The target is a SLAP domain-containing protein from Bacillaceae. The site in question spans a helical stretch, several strands and nearby loops, and mixes aromatic and aliphatic side chains with charged ones.

Target sequence: MVQTLMLHPAWEKTIDPNDLSQIQQLLQQEPDQRFIPYRKAFNHRDDLLVTVIVQNRSEHPEEWEERPLAYVEKGQTIAEKNFSIHTLPPFTSMPWTFIFEKGLLNGQSELRGLLIENI

Starting design, a 72-residue minibinder: SLRELIKEFQDGKQEVEENGSKEAKEKLLSILDKLFDAIEEAKEKYKDEQEEIEEMEQAFDNYYIKLKEELQ

Modelled complex:
């Protein structure tokens, strides 16, 4: 499958060149995950930052309005929040950092986890 | 202003990419601290633009984390 890498204008202004290279290299492996894990960290306010590569692997534009996402470690939901992001064109991958404010956290994040969509 | 701080960030990022010194990175980190304060003020003041502001915030937070890791 051929995916196009798309950068939101804010990511174009901010992305570190090494991260861009790593993301391009990762996409050459043609991963099939909807959310490819990339980075987890806490910012200066102790918010949980979950960076993934979001993929639309279909031929249809994918609209993103108020989608419920959860960050999960070993079956424990650490945080949940609804997110809206720009519509993803067909066959498009886009890096994105999902911020879960400190007050939304239900436990300590100590491991690598997965971002999932709650349906 | 938020627009002015974003321009300062862009200039500082370019400097770090050309001159990876600790001083350049610490200067950029200081700009980011001010930028996050301006972002929070903008979210309170312009509630009808929160999604656009949050899109900027997540991108700057991602860079902030990378920069902090490089300074460790």
């Amino acid at each position: 499958m051929v995916q196009t890498l798309m950068l939101h204008p804010a990511w174009e202004k901010t992305i570190d060149p090494n991260d861009l290279s790593q993301i391009q290299q990762l996409l050459q492996q043609e991963p099939d995950q909807r959310f490819i894990p990339y980075r987890k960290a806490f910012n200066h306010r102790d918010d949980l930052l979950v960076t993934v590569i979001v993929q639309n692997r279909s031929e249809h534009p994918e609209e993103w309005e108020e989608r419920p996402l959860a960050y999960v470690e070993k079956g424990q939901t650490i945080a949940e929040k609804n997110f809206s992001i720009h519509t993803l064109p067909p066959f498009t991958s886009m890096p994105w950092t999902f911020i879960f404010e400190k007050g939304l956290l239900n436990g300590q994040s100590e491991l690598r986890g997965l971002l999932i969509e709650n349906i | 202003s938020l627009r002015e701080l974003i321009k300062e960030f862009q200039d500082g990022k370019q400097e770090v990419e050309e001159n990876g010194s600790k001083e350049a990175k610490e200067k950029l980190l200081s700009i980011l601290d001010k930028l996050f304060d301006a972002i929070e003020e903008a979210k309170e003041k312009y509630k009808d633009e929160q999604e656009e502001i949050e899109e900027m915030e997540q991108a700057f937070d991602n860079y902030y984390i990378k920069l902090k890791e490089e300074l460790q």

Every structure and outcome here was predicted by a model, and none was tested in the lab.

At the start, the binder's helix 3 made most of the contacts, lying across the target's W11, T14, L49 and W96. Helix 1 met the target between K13 and P17, and helix 2 reached the target's H44–R45 loop. This design was the first lead, and each mutant was built from the current lead.

The first mutant combined E40L, Q58N and K66E, and was predicted to engage the target far less strongly. On helix 2, L40 gave up a salt bridge to target R45. On helix 3, the shorter N58 kept its hydrogen bonds but lost target I99, while E66 paired with target R39 at the price of sitting near the acidic D16 and D19. Any of the three could be responsible.

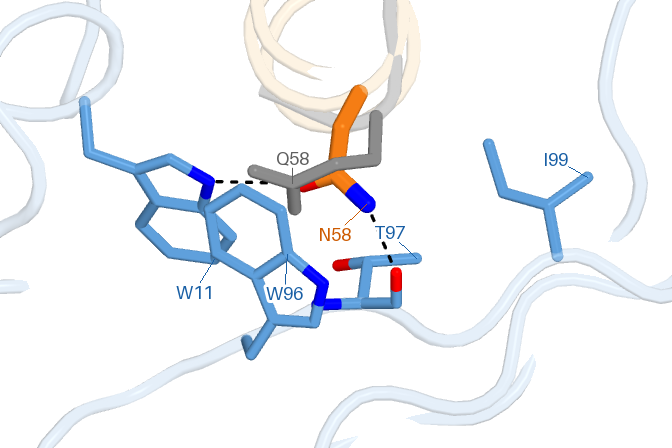
Q58N beside target W11, W96, T97 and I99, with the old side chain gray, the new one orange and target residues blue. Only one of the repeated predictions is pictured each time, with dashes for its possible hydrogen bonds; only those that persist from model to model count as bonds in the text.

For predicted binding, E57R on helix 3 was about neutral. The glutamate had only grazed target I99, so there was probably little to lose, and the arginine's closeness to the like-charged target R45 seemed tolerable. The swap was not kept.

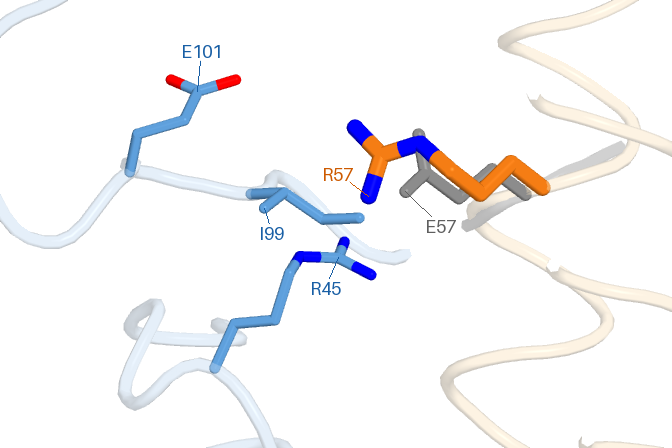
E57R with target R45, I99 and E101.

Swapping in E51K gave a stronger binder in the model. This helix 3 glutamate had been close to the target's E66, whereas the lysine rested against target S84. Relief of repulsion between two acids is a likely explanation, and this mutant became the current lead.

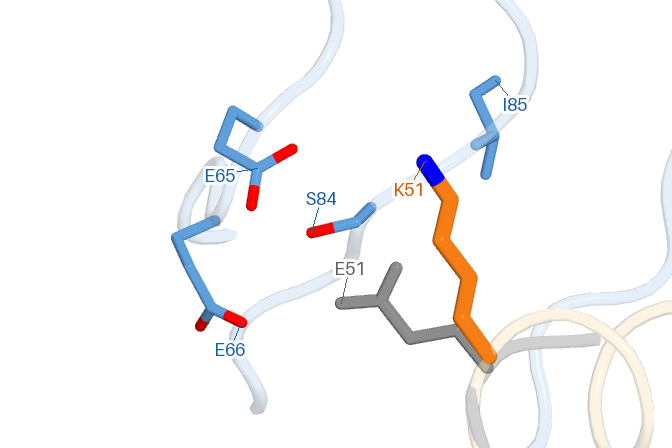
E51K with target E65, E66, S84 and I85.

The E55V, N62Q and I65L mutant was expected to bind far less strongly than the current lead. Along helix 3, V55 lost the hydrogen bond to target H8, Q62 bonded to target T14 instead of R39, and L65 lost touch with target N43. New contacts between binder A59 and target T14 apparently did not compensate.

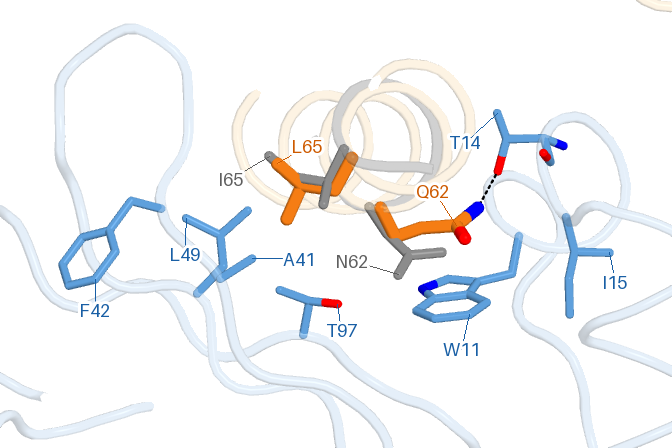
N62Q and I65L with target W11, T14, A41 and L49.

D61K was highly detrimental to modelled binding. The aspartate, midway along helix 3, had hydrogen-bonded to target N43, leaned on L49 and formed a salt bridge with R45. With lysine, the binder could not be placed reliably, perhaps because a positive charge now faced that arginine.

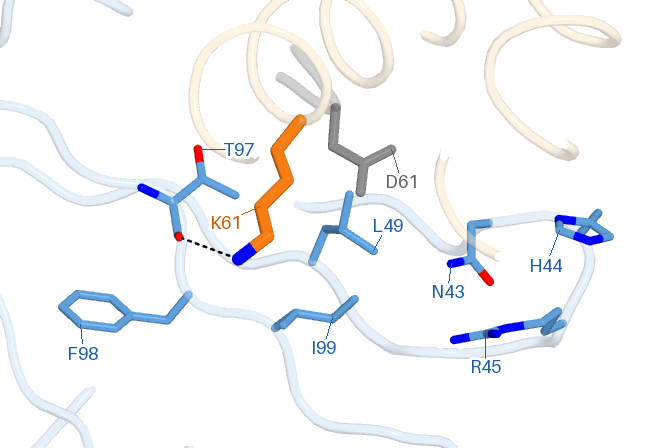
D61K with target N43, R45 and L49.

Introducing F60W left a weaker predicted binder. The phenylalanine had rested on target T14, and the larger tryptophan reached the target's A10 and K13 as well. The contacts do not explain why touching more gave less.

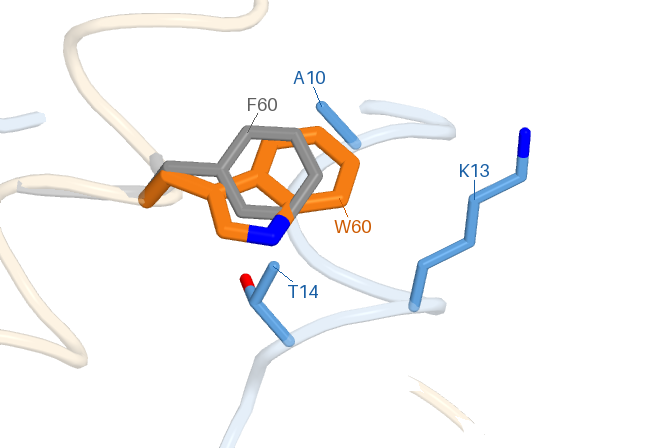
F60W with target A10, K13 and T14.

The F36L, E55K and N62L mutant was computed to bind about as strongly as the current lead. L36 let go of target H44, and L62 stayed on target W11 without the hydrogen bond to R39. K55 traded its hydrogen bond to target H8 for one to the I85 backbone, while binder K51 paired with target E66. Gains and losses may have cancelled, and the lead stood.

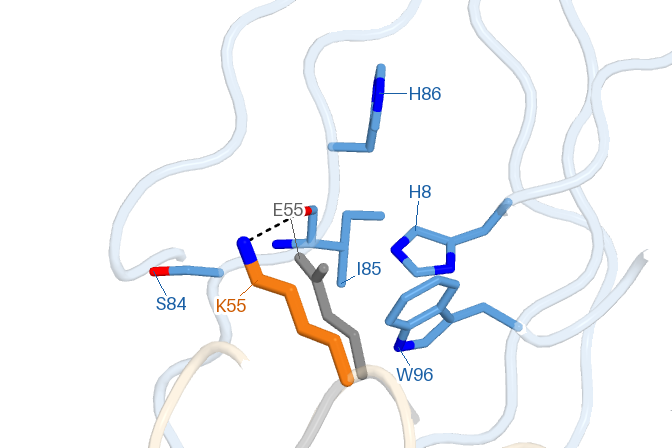
E55K with target H8, I85 and W96.

Together, M56W, E57M and A59L were very harmful to predicted binding. W56 found no steady partner, and M57 lay against target I99, giving up the salt bridge that E57 made with target R45 in the current lead. L59 only brushed the target where alanine had nestled against A10 and W11. The binder shifted, and helix 1 lost its hold on target T14 and I15, possibly because of crowding at binder position 59.

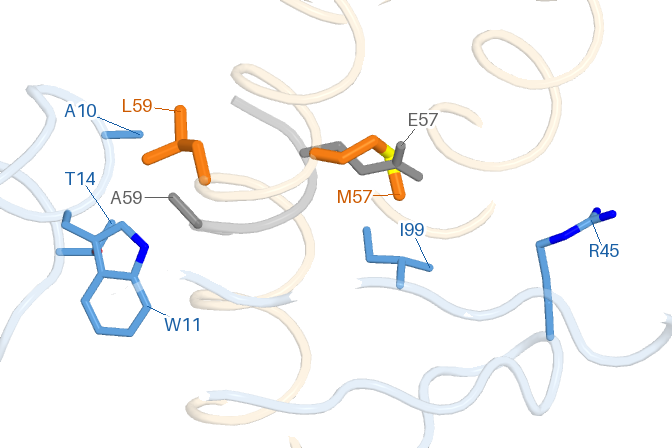
A59L and E57M with target A10, W11, T14, R45 and I99.

A59N alone made a far weaker binder in the model, with no trustworthy bound arrangement. Alanine's methyl group had fitted against target A10 and W11, a spot that probably has little room for a larger, polar amide.

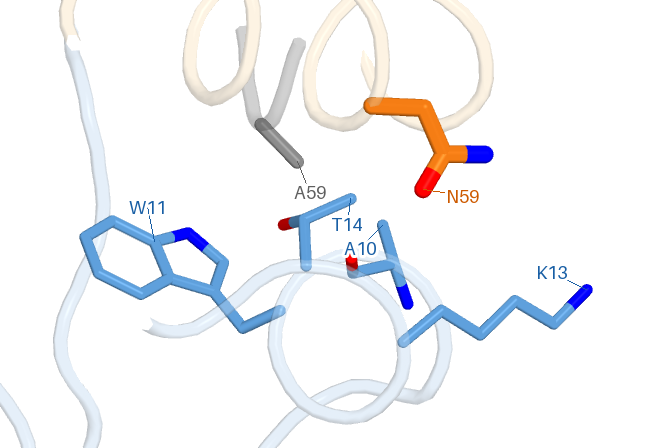
A59N with target A10, W11, K13 and T14.

The E57N mutant was predicted to hold the target far less tightly. The neutral asparagine only skimmed target R45, where glutamate had formed a salt bridge, and binder K13 lost its hydrogen bond to the target's I15 backbone. Since arginine had been tolerated at position 57 in the starting design, losing the negative charge may not be the whole story.

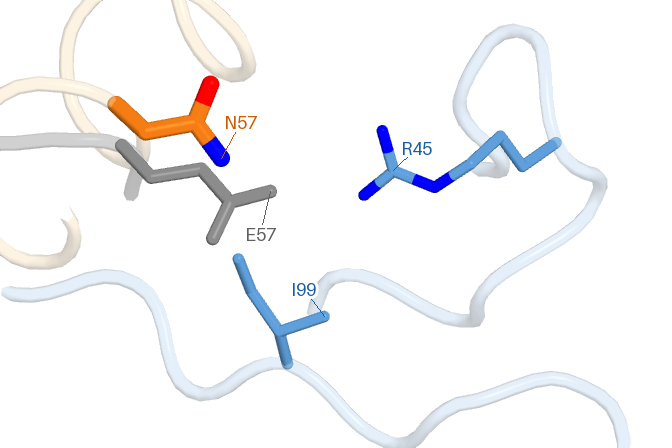
E57N with target R45 and I99.

For computed binding, Y63R was beneficial. The helix 3 tyrosine had simply leaned on target T14. Arginine kept that contact, hydrogen-bonded to the T14 backbone and formed a salt bridge with target D16, so a long, positive side chain appears to suit this acidic edge. Y63R joined E51K in the current lead.

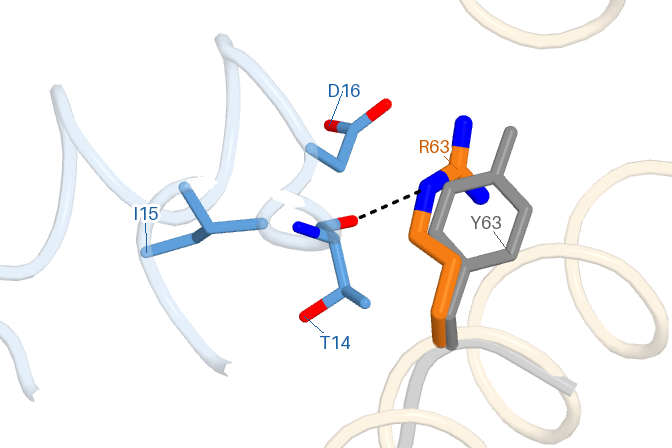
Y63R with target T14, I15 and D16.

Swapping in K13E, E55K and A59G left a far weaker predicted binder that could not be docked with confidence. The original side chains had supplied hydrogen bonds to the target's I15 backbone and H8, plus the methyl group against target A10 and W11. Glycine also tends to destabilize helices, though the three effects cannot be separated.

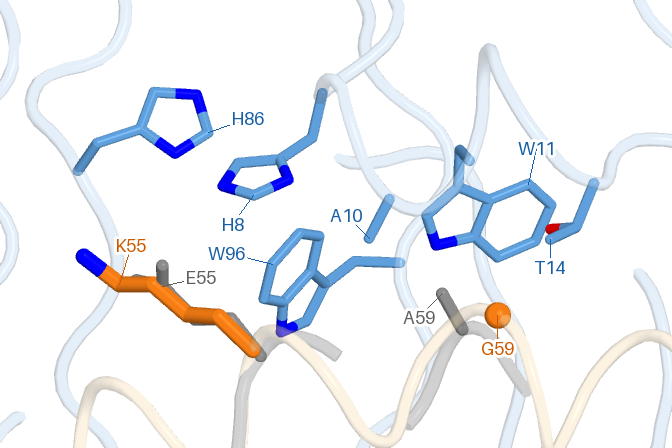
E55K and A59G with target H8, A10, W11 and W96.

The Y64R mutant engaged the target far less strongly in the model, and its placement was uncertain. This helix 3 tyrosine had made only glancing contact with target H44, so the contacts offer little explanation.

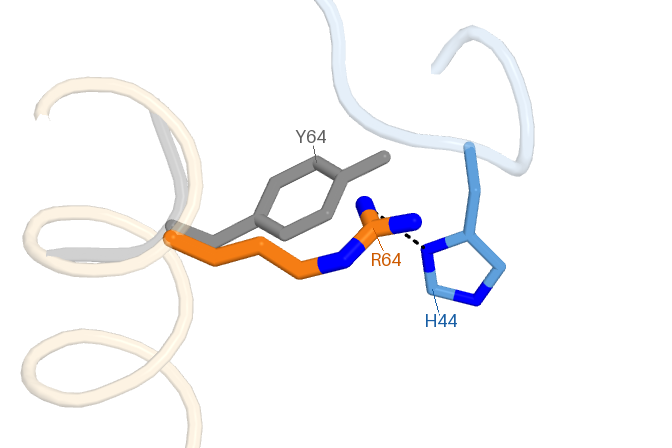
Y64R with target H44.

E17D was severely detrimental to predicted binding. The helix 1 glutamate had lain against target P17, and with aspartate no dependable complex emerged. Aspartate keeps the charge but is shorter and less comfortable in a helix, which may have mattered.

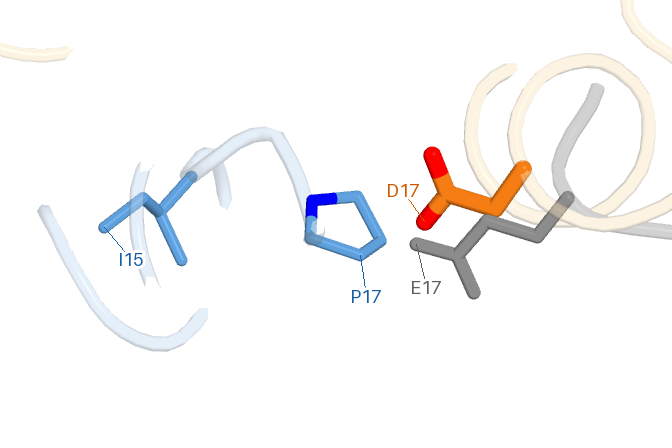
E17D with target I15 and P17.

Bringing in I53Y, N62F and Y64R produced a stronger predicted binder. Position 53 had no steady target contact before or after. F62 gave up asparagine's hydrogen bond to target R39, but its ring spread across the target's W11, D19, Y38, R39 and T51, while R64 hydrogen-bonded to target H44. The broader packing may explain why Y64R, so damaging alone, was acceptable here, although no single swap can take the credit. All three entered the current lead.

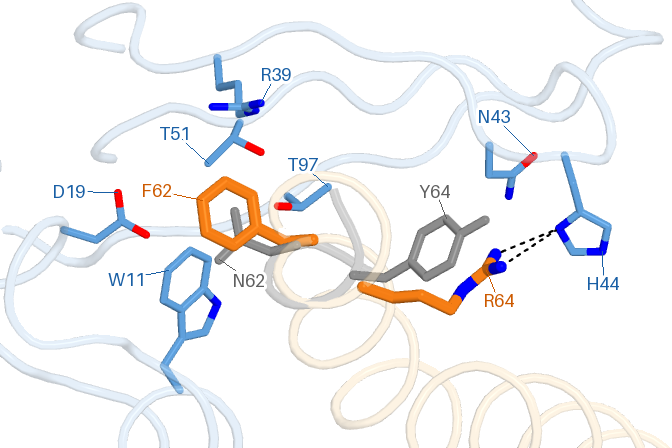
N62F and Y64R with target W11, D19, R39, H44 and T51.

The E17T mutant was expected to bind about as well as the current lead, and was not kept. Threonine lost the contact with target P17, while binder K13 gained a hydrogen bond to the backbone of the target's own K13. The P17 contact thus looked dispensable in this lead, so shorter reach alone is a poor explanation for the E17D result.

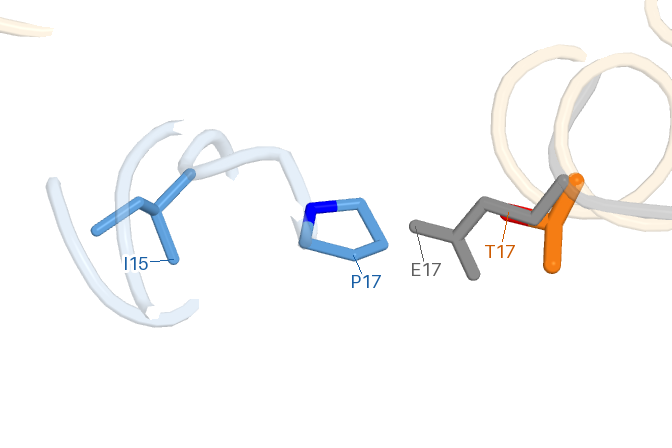
E17T with target I15 and P17.

The combination of F60W, F62I and R64E was highly damaging to modelled binding and gave no reliable structure of the complex. It removed the broadly packed ring at position 62 and the arginine bonded to target H44. It also included a tryptophan that had already hurt on its own.

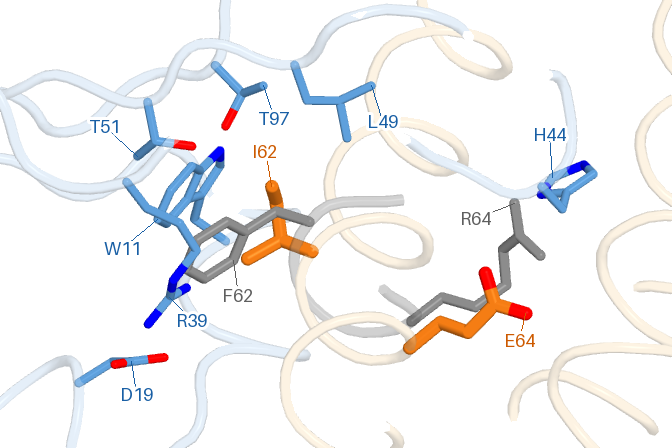
F62I and R64E with target W11, D19, R39, H44 and T51.

Swapping in E55Y, Q58T and F60S left a far weaker binder by prediction, with no settled position on the target. E55 had hydrogen-bonded to target H8, Q58 to target W11 and the T97 backbone, and F60 had covered target T14. Threonine and serine may be too short to fill the latter two roles.

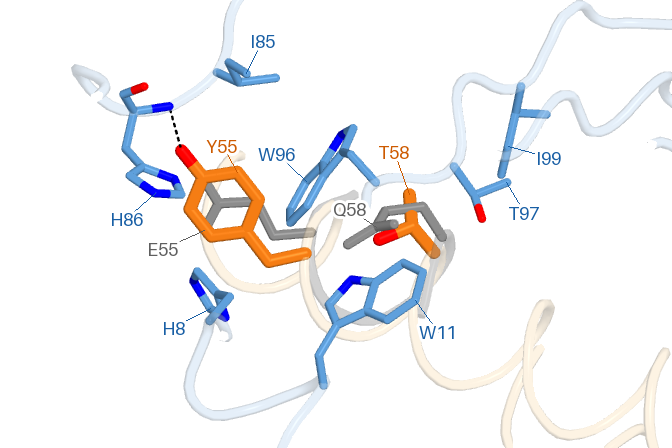
E55Y and Q58T with target H8, W11, W96 and T97.

The E55L mutant was computed to engage the target far less strongly. Leucine still lay against target W96 but lost both packing and hydrogen bonding with H8. A polar anchor may matter here: valine also lacked one, whereas lysine, in the mutant that held level, found a substitute on the target's I85 backbone.

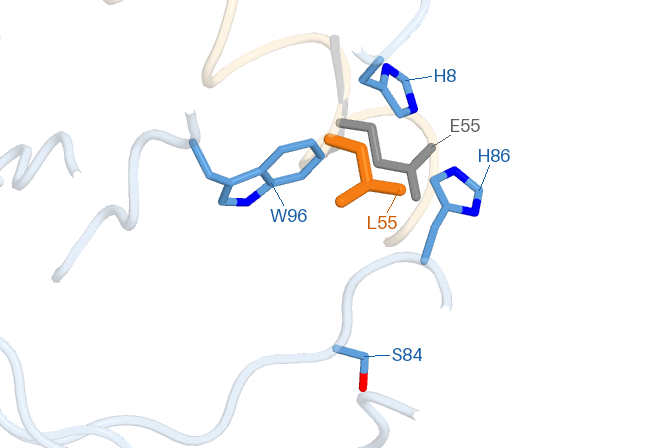
E55L with target H8, S84, H86 and W96.

The best design overall carried E51K, I53Y, N62F, Y63R and Y64R. It was predicted to bind far better than the start, with a confidently modelled interface.

Final sequence: SLRELIKEFQDGKQEVEENGSKEAKEKLLSILDKLFDAIEEAKEKYKDEQKEYEEMEQAFDFRRIKLKEELQ

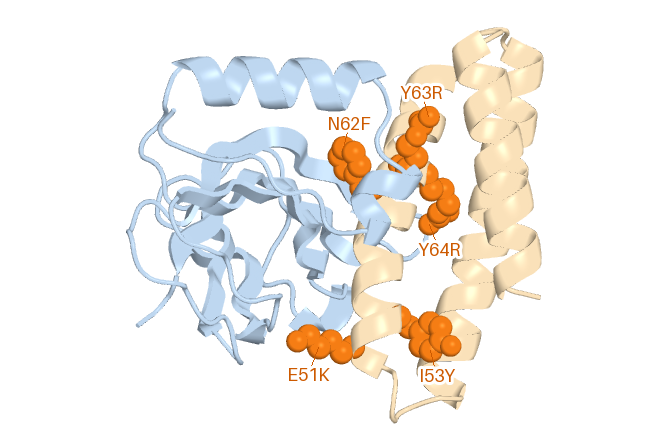
The final complex, with the target pale blue, the binder pale orange and side chains that differ from the start shown as orange spheres.

The predictions favor a binder whose helix 3 carries the interface, with a small A59 against target A10 and W11, flanked by the hydrogen-bonding Q58 and phenylalanines at 60 and 62. Around that core, they favor matched polar partners: E55 for target H8, D61 for target N43, R63 and K66 for the acidic patch at target D16 and D19, and lysine over glutamate at 51, near target E66. Binder K13 on helix 1 and F36 and E40 on helix 2 hold the edges. The evidence for those three, and for Q58, F62 and K66, comes only from contacts and combined swaps.

On the binder, the predictions argue against extra bulk at 59 or 60, lysine at 61, a purely aliphatic side chain at 55, asparagine at 57 and aspartate at 17. They support arginine at 64 only in the company of Y53 and F62.